Reworking a nanobody against the Cas2 endoribonuclease

The target is the CRISPR-associated endoribonuclease Cas2 from a Thermoprotei archaeon (the sequence may be one domain of it): MRVVVVYDISNDNKRFKLASELKRLGLSRIQRSAFTGMLDSSRLRDLYRICERYASDSRDIIHTFVLCGYDWSRRRAFGTYERRVVENVVLV

The starting binder is a nanobody, numbered here sequentially along its chain: QVQLQESGGGLVQAGGSLRLSCAASGTIFSYNDFGWYRQAPGKEREFVAAIEYNGITAYADSVKGRFTISRDNAKNTVYLQMNSLKPEDTAVYYCAVEVPDSSRFVYTDYWGQGTQVTVSS

The structures and binding outcomes described below, however plausible, are computed predictions and not measurements.

The first step took the starting design as the current lead and made one change, S102P, in the long CDR3 loop. This was flagged as probably indistinguishable from the current lead in binding, so S102 stayed. The serine had only grazed the target's Y81, and the proline did little more, brushing E82 and V85. Elsewhere, the binder's D33 lost its salt bridge with the target's R83, and the binder's Y53 came away from the same arginine. Swapping one light contact for another probably left little to gain or lose here.

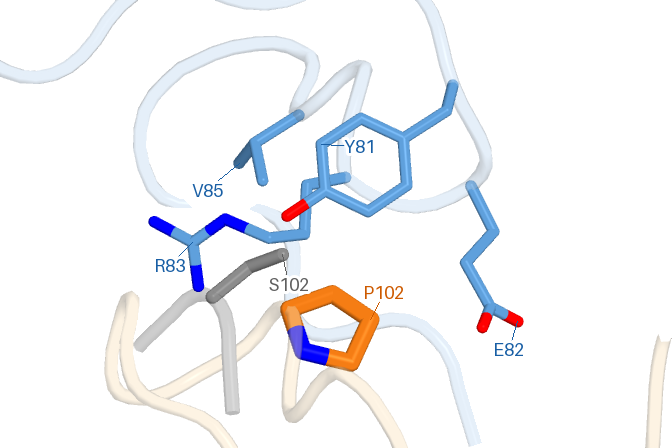
S102P in CDR3, with the old side chain in gray, the new one in orange and the target's Y81, E82, R83 and V85 in blue. The close-ups each come from a single predicted structure, whose polar contacts are dashed; some don't hold up in repeat predictions, and the text doesn't count them.

The next step made two neighboring CDR3 changes together, R104H and F105R. Put into the current lead, the pair was predicted to preserve binding, and neither was kept. R104 had merely skimmed the target's R75, whereas H104 formed a hydrogen bond to R75 through its backbone. F105 had lain against R75 and A77; R105 lay against A77 and Y81 instead and kept the backbone hydrogen bond to Y81. Because that bond comes from the main chain, it could survive a complete change of side chain, which may be why so drastic a swap cost nothing visible.

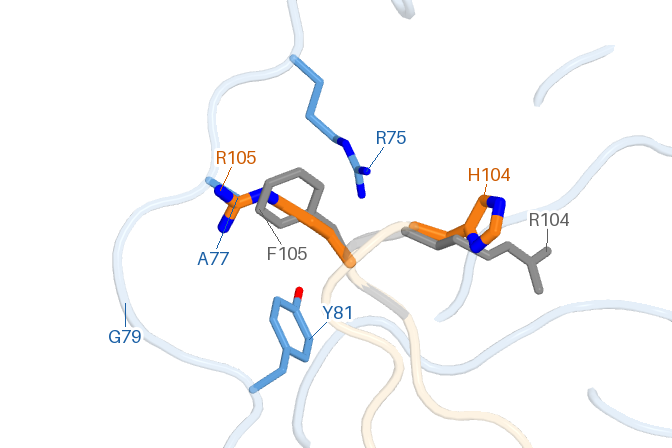
R104H and F105R in CDR3, beside the target's R75, A77, G79 and Y81.

Y31E in CDR1 and Y107F in CDR3 came next, as a pair. The predicted binding call was unchanged relative to the current lead, which stayed as it was. Y31 had rested on the target's R83, R84 and E87 and hydrogen-bonded to E87; E31 had no lasting contact at all. F107 kept everything Y107 had: paired backbone hydrogen bonds with R29, and packing against R29, I30 and Y81. The binder's D33 and Y53 again lost R83, while its D61 gained a salt bridge with K17. The tyrosine's hydroxyl at 107 seems to have been spare, since the ring alone made the same contacts.

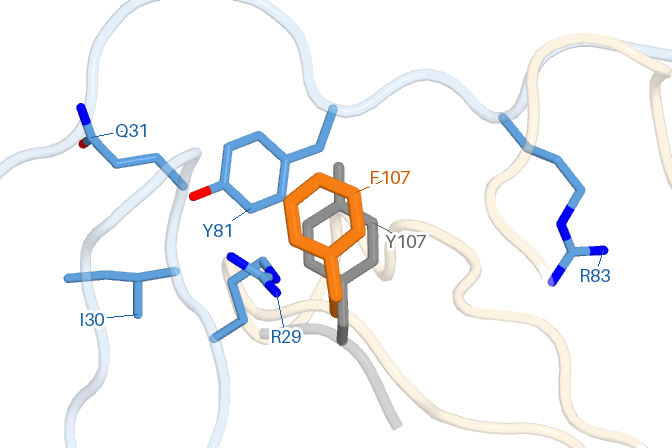
Y107F in CDR3, beside the target's R29, I30, Q31, Y81 and R83.

The following step combined I28V in CDR1 with P100K and D109N in CDR3. For this triple variant, binding to the target probably deteriorated, and all three changes were dropped. In the current lead, I28 leaned on L91, P100 on Y81, and D109 held K23 in a salt bridge. The model could not place the three new residues reliably, so their contacts cannot be compared. Asparagine has no charge to offer K23, which may be part of the loss, but the three changes were never separated.

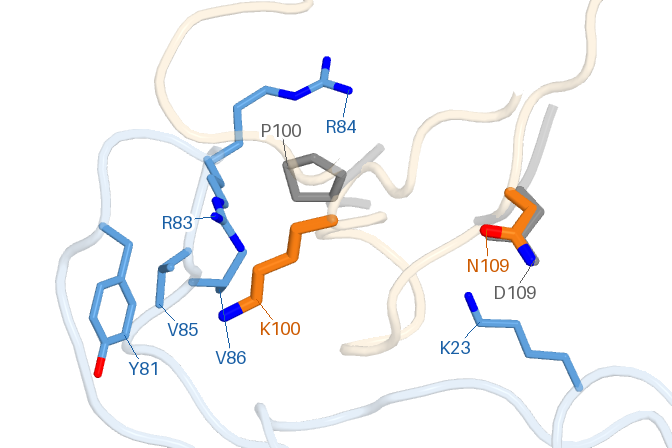
P100K and D109N in CDR3, beside the target's K23, Y81, R83, R84, V85 and V86.

Then came G26F and Y31N, both in CDR1. Computed against the current lead, the outcome was flat for binding, and the lead did not change. Position 26 had no lasting contact with the target either as glycine or as phenylalanine. N31, like E31 before it, lost the tyrosine's contacts with R83, R84 and E87. The binder also settled slightly differently on the target, and D33 and Y53 let go of R83. The contacts of Y31 looked expendable in this setting, perhaps because they lay at the margin of the interface.

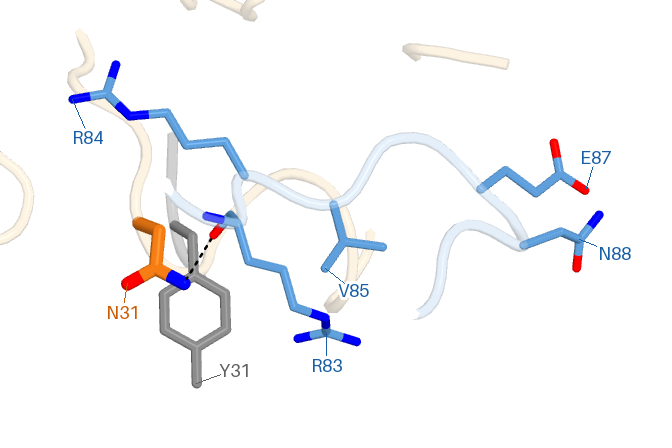
Y31N in CDR1, beside the target's R83, R84, V85, E87 and N88.

F105G, a single change in CDR3, was the next step. After it, the binder was expected to show parity in affinity with the current lead, so F105 remained. The phenylalanine had covered R75 and A77, with a backbone hydrogen bond to Y81. Glycine, having no side chain, gave up that cover, and its backbone bonded to R75 instead. Salt bridges from the binder's D33 to R83 and from its E44 to R24 also disappeared. The ring at 105 apparently contributed little, which agrees with the earlier arginine at that position.

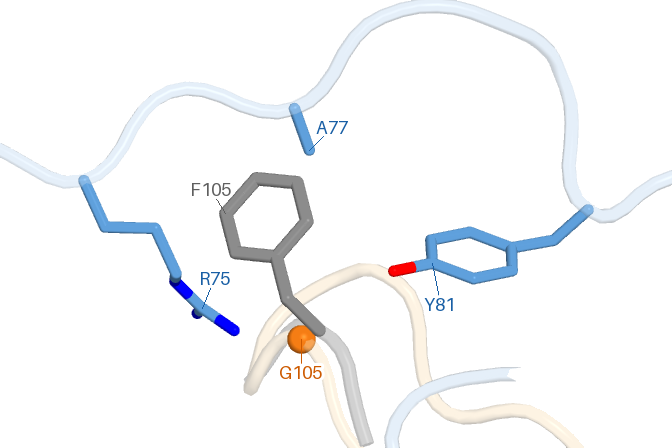
F105G in CDR3, beside the target's R75, A77 and Y81.

Y59A, at the end of CDR2, followed. It was flagged as probably indistinguishable from the current lead, and Y59 was retained. The recorded contact of Y59 was a hydrogen bond from its backbone to the target's N13, and A59 made the same bond. The binder's Y31 lost its packing against E87. A small side chain was probably tolerated because the important contact did not depend on the side chain.

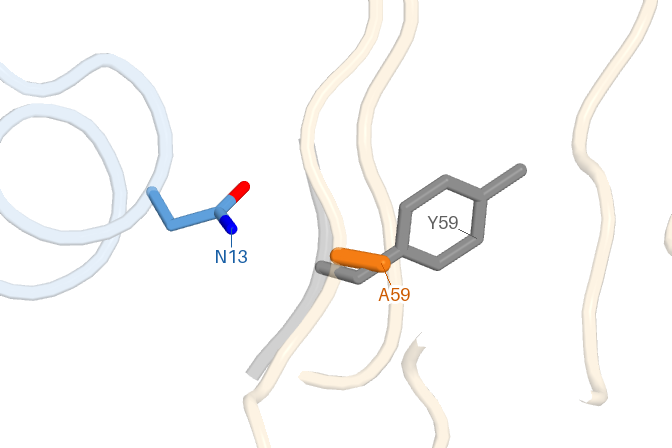
Y59A in CDR2, beside the target's N13.

One residue earlier in CDR2, the next step was A58Y. Built into the current lead, it was predicted to preserve binding, and A58 stayed. The alanine had sat against N13 and F16; the tyrosine lay against D12 and F16. The binder shifted on the target, and contacts from Y31 to E87, and from D33 and Y53 to R83, were lost. A larger aromatic surface beside F16 may have been offset by those losses.

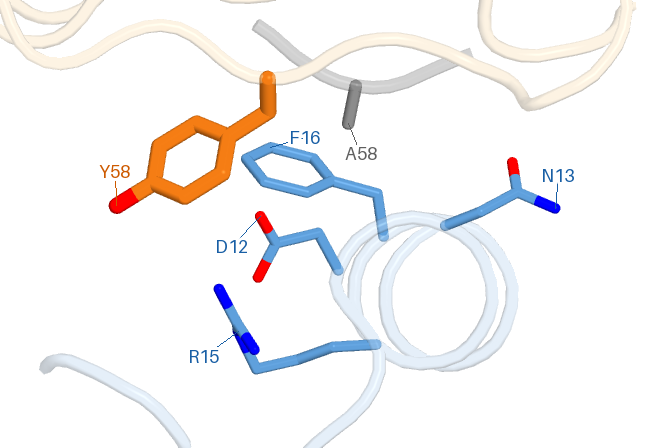
A58Y in CDR2, beside the target's D12, N13, R15 and F16.

The next step joined G26I in CDR1 with Y107G and D109F in CDR3. The predicted binding call was far weaker relative to the current lead, and the changes were discarded. Y107 had filled the space against R29, I30 and Y81 while pairing its backbone with R29, and D109 had bridged to K23. None of the replacements could be placed with confidence. The triple removed both an aromatic ring and a negative charge facing a lysine, a plausible reason for the large loss, though the share of each is unknown.

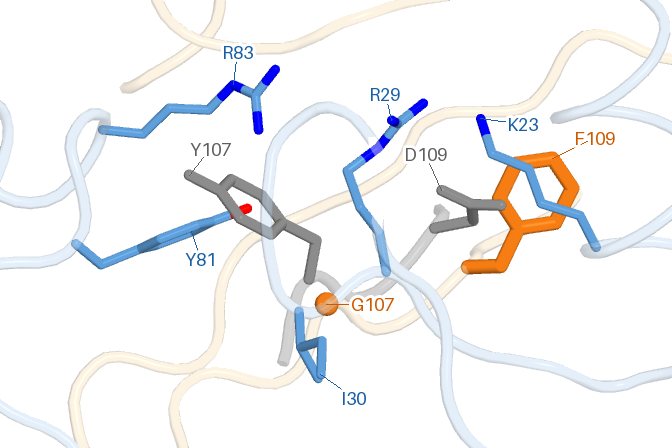
Y107G and D109F in CDR3, beside the target's K23, R29, I30, Y81 and R83.

N32R in CDR1 was then combined with S102P and F105G in CDR3. For this variant, binding to the target probably improved, and all three changes were carried into a new current lead. N32 had made no lasting contact, and R32 just reached V85. P102 now rested on Y81, while G105 only skimmed I30, R75 and Y81. Contacts from Y31 to E87 and from D33 and Y53 to R83 were gone. S102P and F105G had each looked neutral alone, so the gain came from N32R or from the combination; the contacts do not say which.

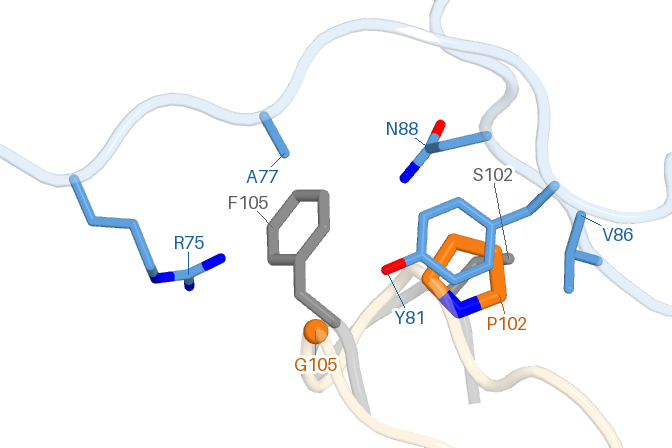
S102P and F105G in CDR3, beside the target's R75, A77, Y81, V86 and N88.

Working from that lead, the next step paired A58G in CDR2 with P100W in CDR3. Computed against the current lead, the outcome was strongly positive for binding, and both changes were carried forward. G58 only skimmed N13 and F16, where A58 had also touched D12. W100 covered I30 as well as the Y81 that P100 had already reached, while P102 gave up Y81. The broad aromatic surface of tryptophan suits this greasy patch and is the likelier source of the gain, but the two changes were not tested apart.

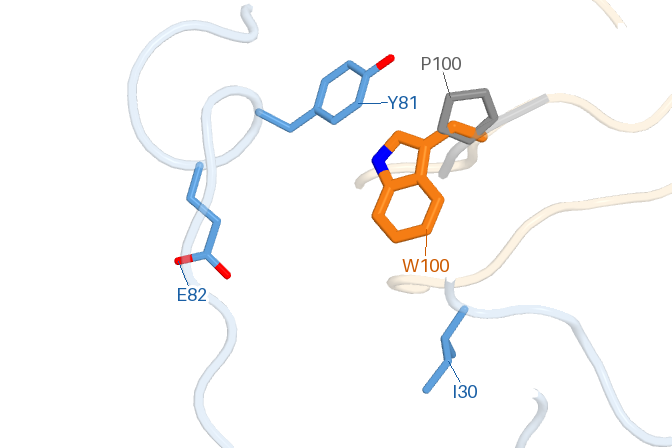
P100W in CDR3, beside the target's I30, Y81 and E82.

A50L, in CDR2, came next. After it, the binder was expected to show a loss in affinity relative to the current lead, so A50 was kept. Both alanine and leucine lay against the target's F16, and no other contact was recorded as changing. The contacts therefore do not explain the loss. Crowding by the bulkier leucine is possible, but it was not seen directly.

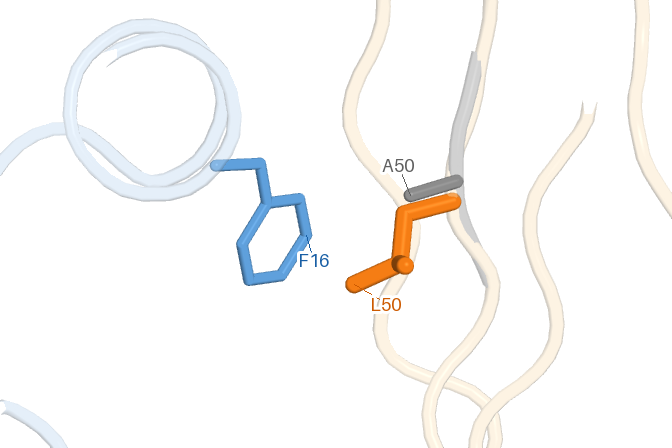
A50L in CDR2, beside the target's F16.

The next step changed two adjacent CDR2 residues, G58K and Y59D. The pair was flagged as probably much looser than the current lead, and it was rejected. K58 lay against D12 but also came close to R15, another positive charge. D59 only brushed N13, without the backbone hydrogen bond that Y59 had made. The binder moved, and F47 lost S20 while A50 and E52 lost F16. Repulsion between K58 and R15 may have contributed, though the effect of D59 cannot be separated from it.

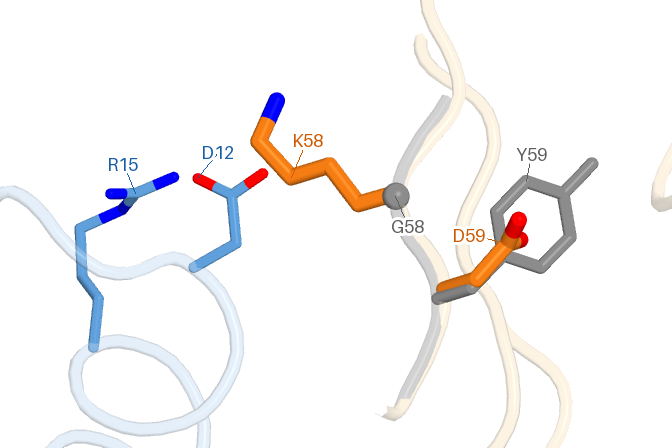
G58K and Y59D in CDR2, with the old binder laid onto the new pose, beside the target's D12 and R15.

Y107F was then tried by itself in CDR3. Introduced into the current lead, it was predicted to preserve binding, and Y107 stayed. Both residues paired their backbones with R29 and lay against R29 and I30; the phenylalanine also touched Y81. As in the earlier pairing with Y31E, the hydroxyl seemed unnecessary, presumably because the aromatic ring and the main chain did the work.

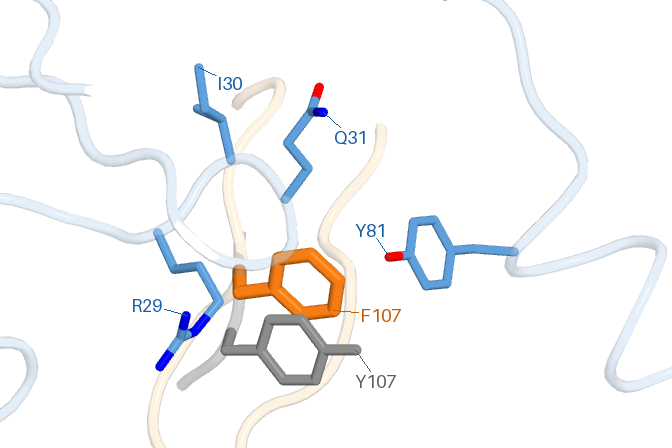
Y107F in CDR3, beside the target's R29, I30, Q31 and Y81.

Three CDR3 changes, E98D, P102E and Y107T, made up the next step. The predicted binding call was weakened relative to the current lead, which was left alone. D98 kept the salt bridges with K23 and R29 but lost the packing that the longer E98 had made against them. Position 102 had no lasting contact before or after. T107 kept the backbone pairing with R29 and added a side-chain hydrogen bond to that residue's backbone, yet it no longer covered I30. Smaller side chains at 98 and 107 probably left less surface buried, but the blame cannot be divided.

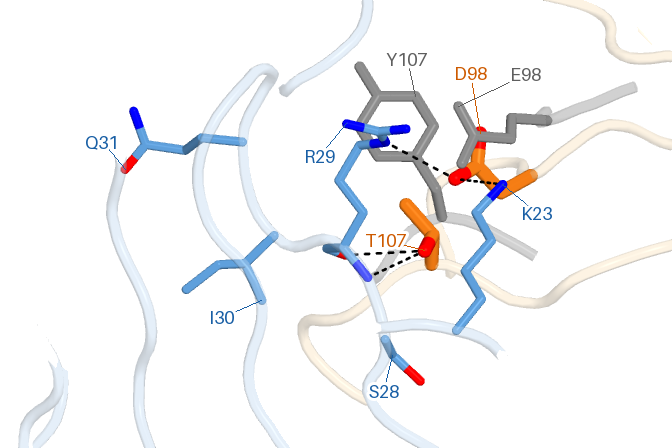
E98D and Y107T in CDR3, beside the target's K23, S28, R29, I30 and Q31.

The next step put I56E in CDR2 together with V106Q in CDR3. For this variant, binding to the target probably deteriorated badly, and neither change was kept. I56 had nestled against D12 and F16; E56 merely brushed R15. V106 had covered S28 and I30, and Q106 kept only S28. New contacts from Y31 to V85 and from W100 to E82 did not make up the difference. Both changes put polar groups where greasy side chains had met F16 and I30, a likely cause of the loss, although the two were not separated.

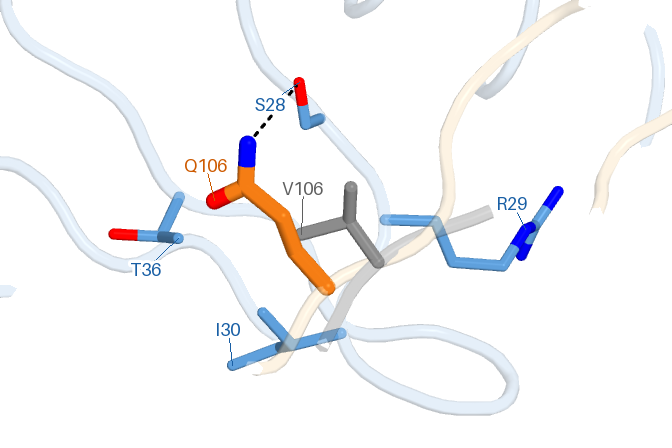
V106Q in CDR3, beside the target's S28, R29, I30 and T36.

P102A in CDR3 was the next step. Computed against the current lead, the outcome was flat for binding, and P102 stayed. Neither residue held a lasting contact with the target. Around them, W100 gained contact with E82, while E98 lost its packing against K23. With the side chain at 102 idle in both versions, little difference would be expected.

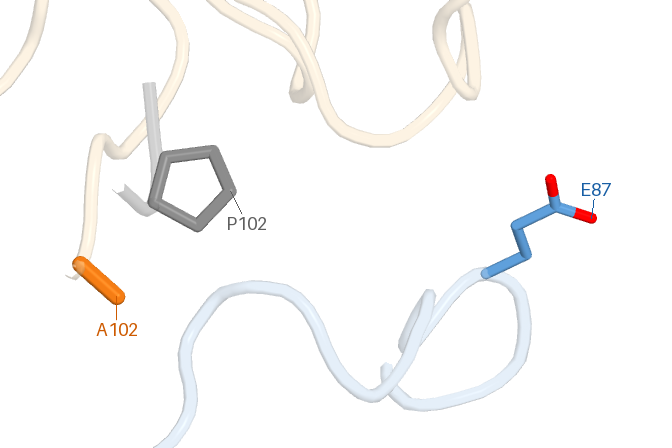
P102A in CDR3, beside the target's E87.

The step after that was Y31R, back in CDR1. After it, the binder was expected to show a gain in affinity over the current lead, and R31 was carried forward. Y31 had by then lost its lasting contacts, whereas R31 formed a salt bridge with the target's E82. W100 also came to rest on R83, and G105 made a backbone hydrogen bond to R75. This was a single change, so the gain belongs to it. Opposite charges probably explain it, and they fit the earlier trials, in which neither glutamate nor asparagine at 31 found a partner.

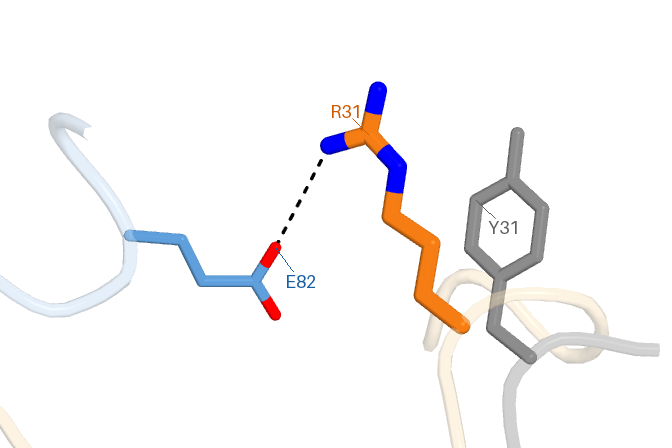
Y31R in CDR1, beside the target's E82.

That design was the overall best, predicted to bind far better than the start, and it carries Y31R, N32R, A58G, P100W, S102P and F105G: QVQLQESGGGLVQAGGSLRLSCAASGTIFSRRDFGWYRQAPGKEREFVAAIEYNGITGYADSVKGRFTISRDNAKNTVYLQMNSLKPEDTAVYYCAVEVWDPSRGVYTDYWGQGTQVTVSS

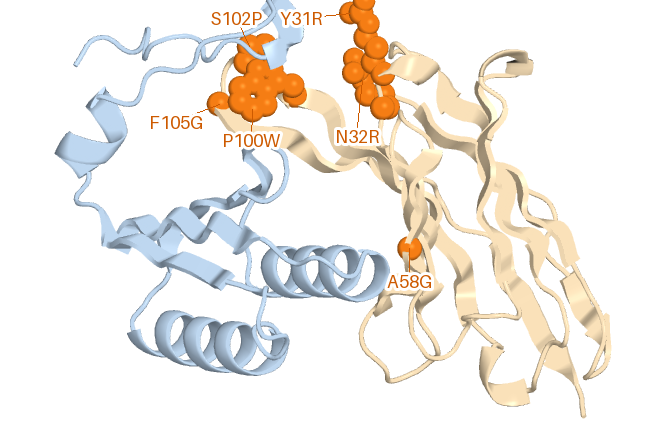
The whole final complex, with the target in pale blue, the binder in pale orange and the side chains that differ from the start as orange spheres.

For this target, the predictions favor a binder whose CDR3 does most of the work. Acidic side chains at 98 and 109 face the target's basic K23 and R29. Glutamate is the safer choice at 98, and aspartate should stay at 109, where both replacements came in groups that lost binding. Position 107 wants an aromatic ring, with or without a hydroxyl, and 106 a greasy side chain against I30. A broad aromatic at 100 is favored for covering I30 and the neighboring strand and loop, though its gain arrived together with A58G.

In CDR2, the predictions favor a small residue at 50 and a greasy one at 56, both beside F16. At 59 the backbone bond to N13 matters more than the side chain, since alanine was tolerated. Position 58 accepted glycine, alanine and tyrosine, but lysine near R15 appeared in a much weaker pair. In CDR1, arginine at 31 is the clearest single lesson, because it answers E82; arginine at 32 may help, but was never isolated. Positions 102 and 105 tolerated several side chains and offer little by themselves.

What to avoid, on these predictions, is removing negative charge opposite K23 and R29, adding positive charge near R15, or placing polar groups against F16 and I30. F47, E44 and E52 also touch the target in the final model, but they were never changed, so their importance remains untested.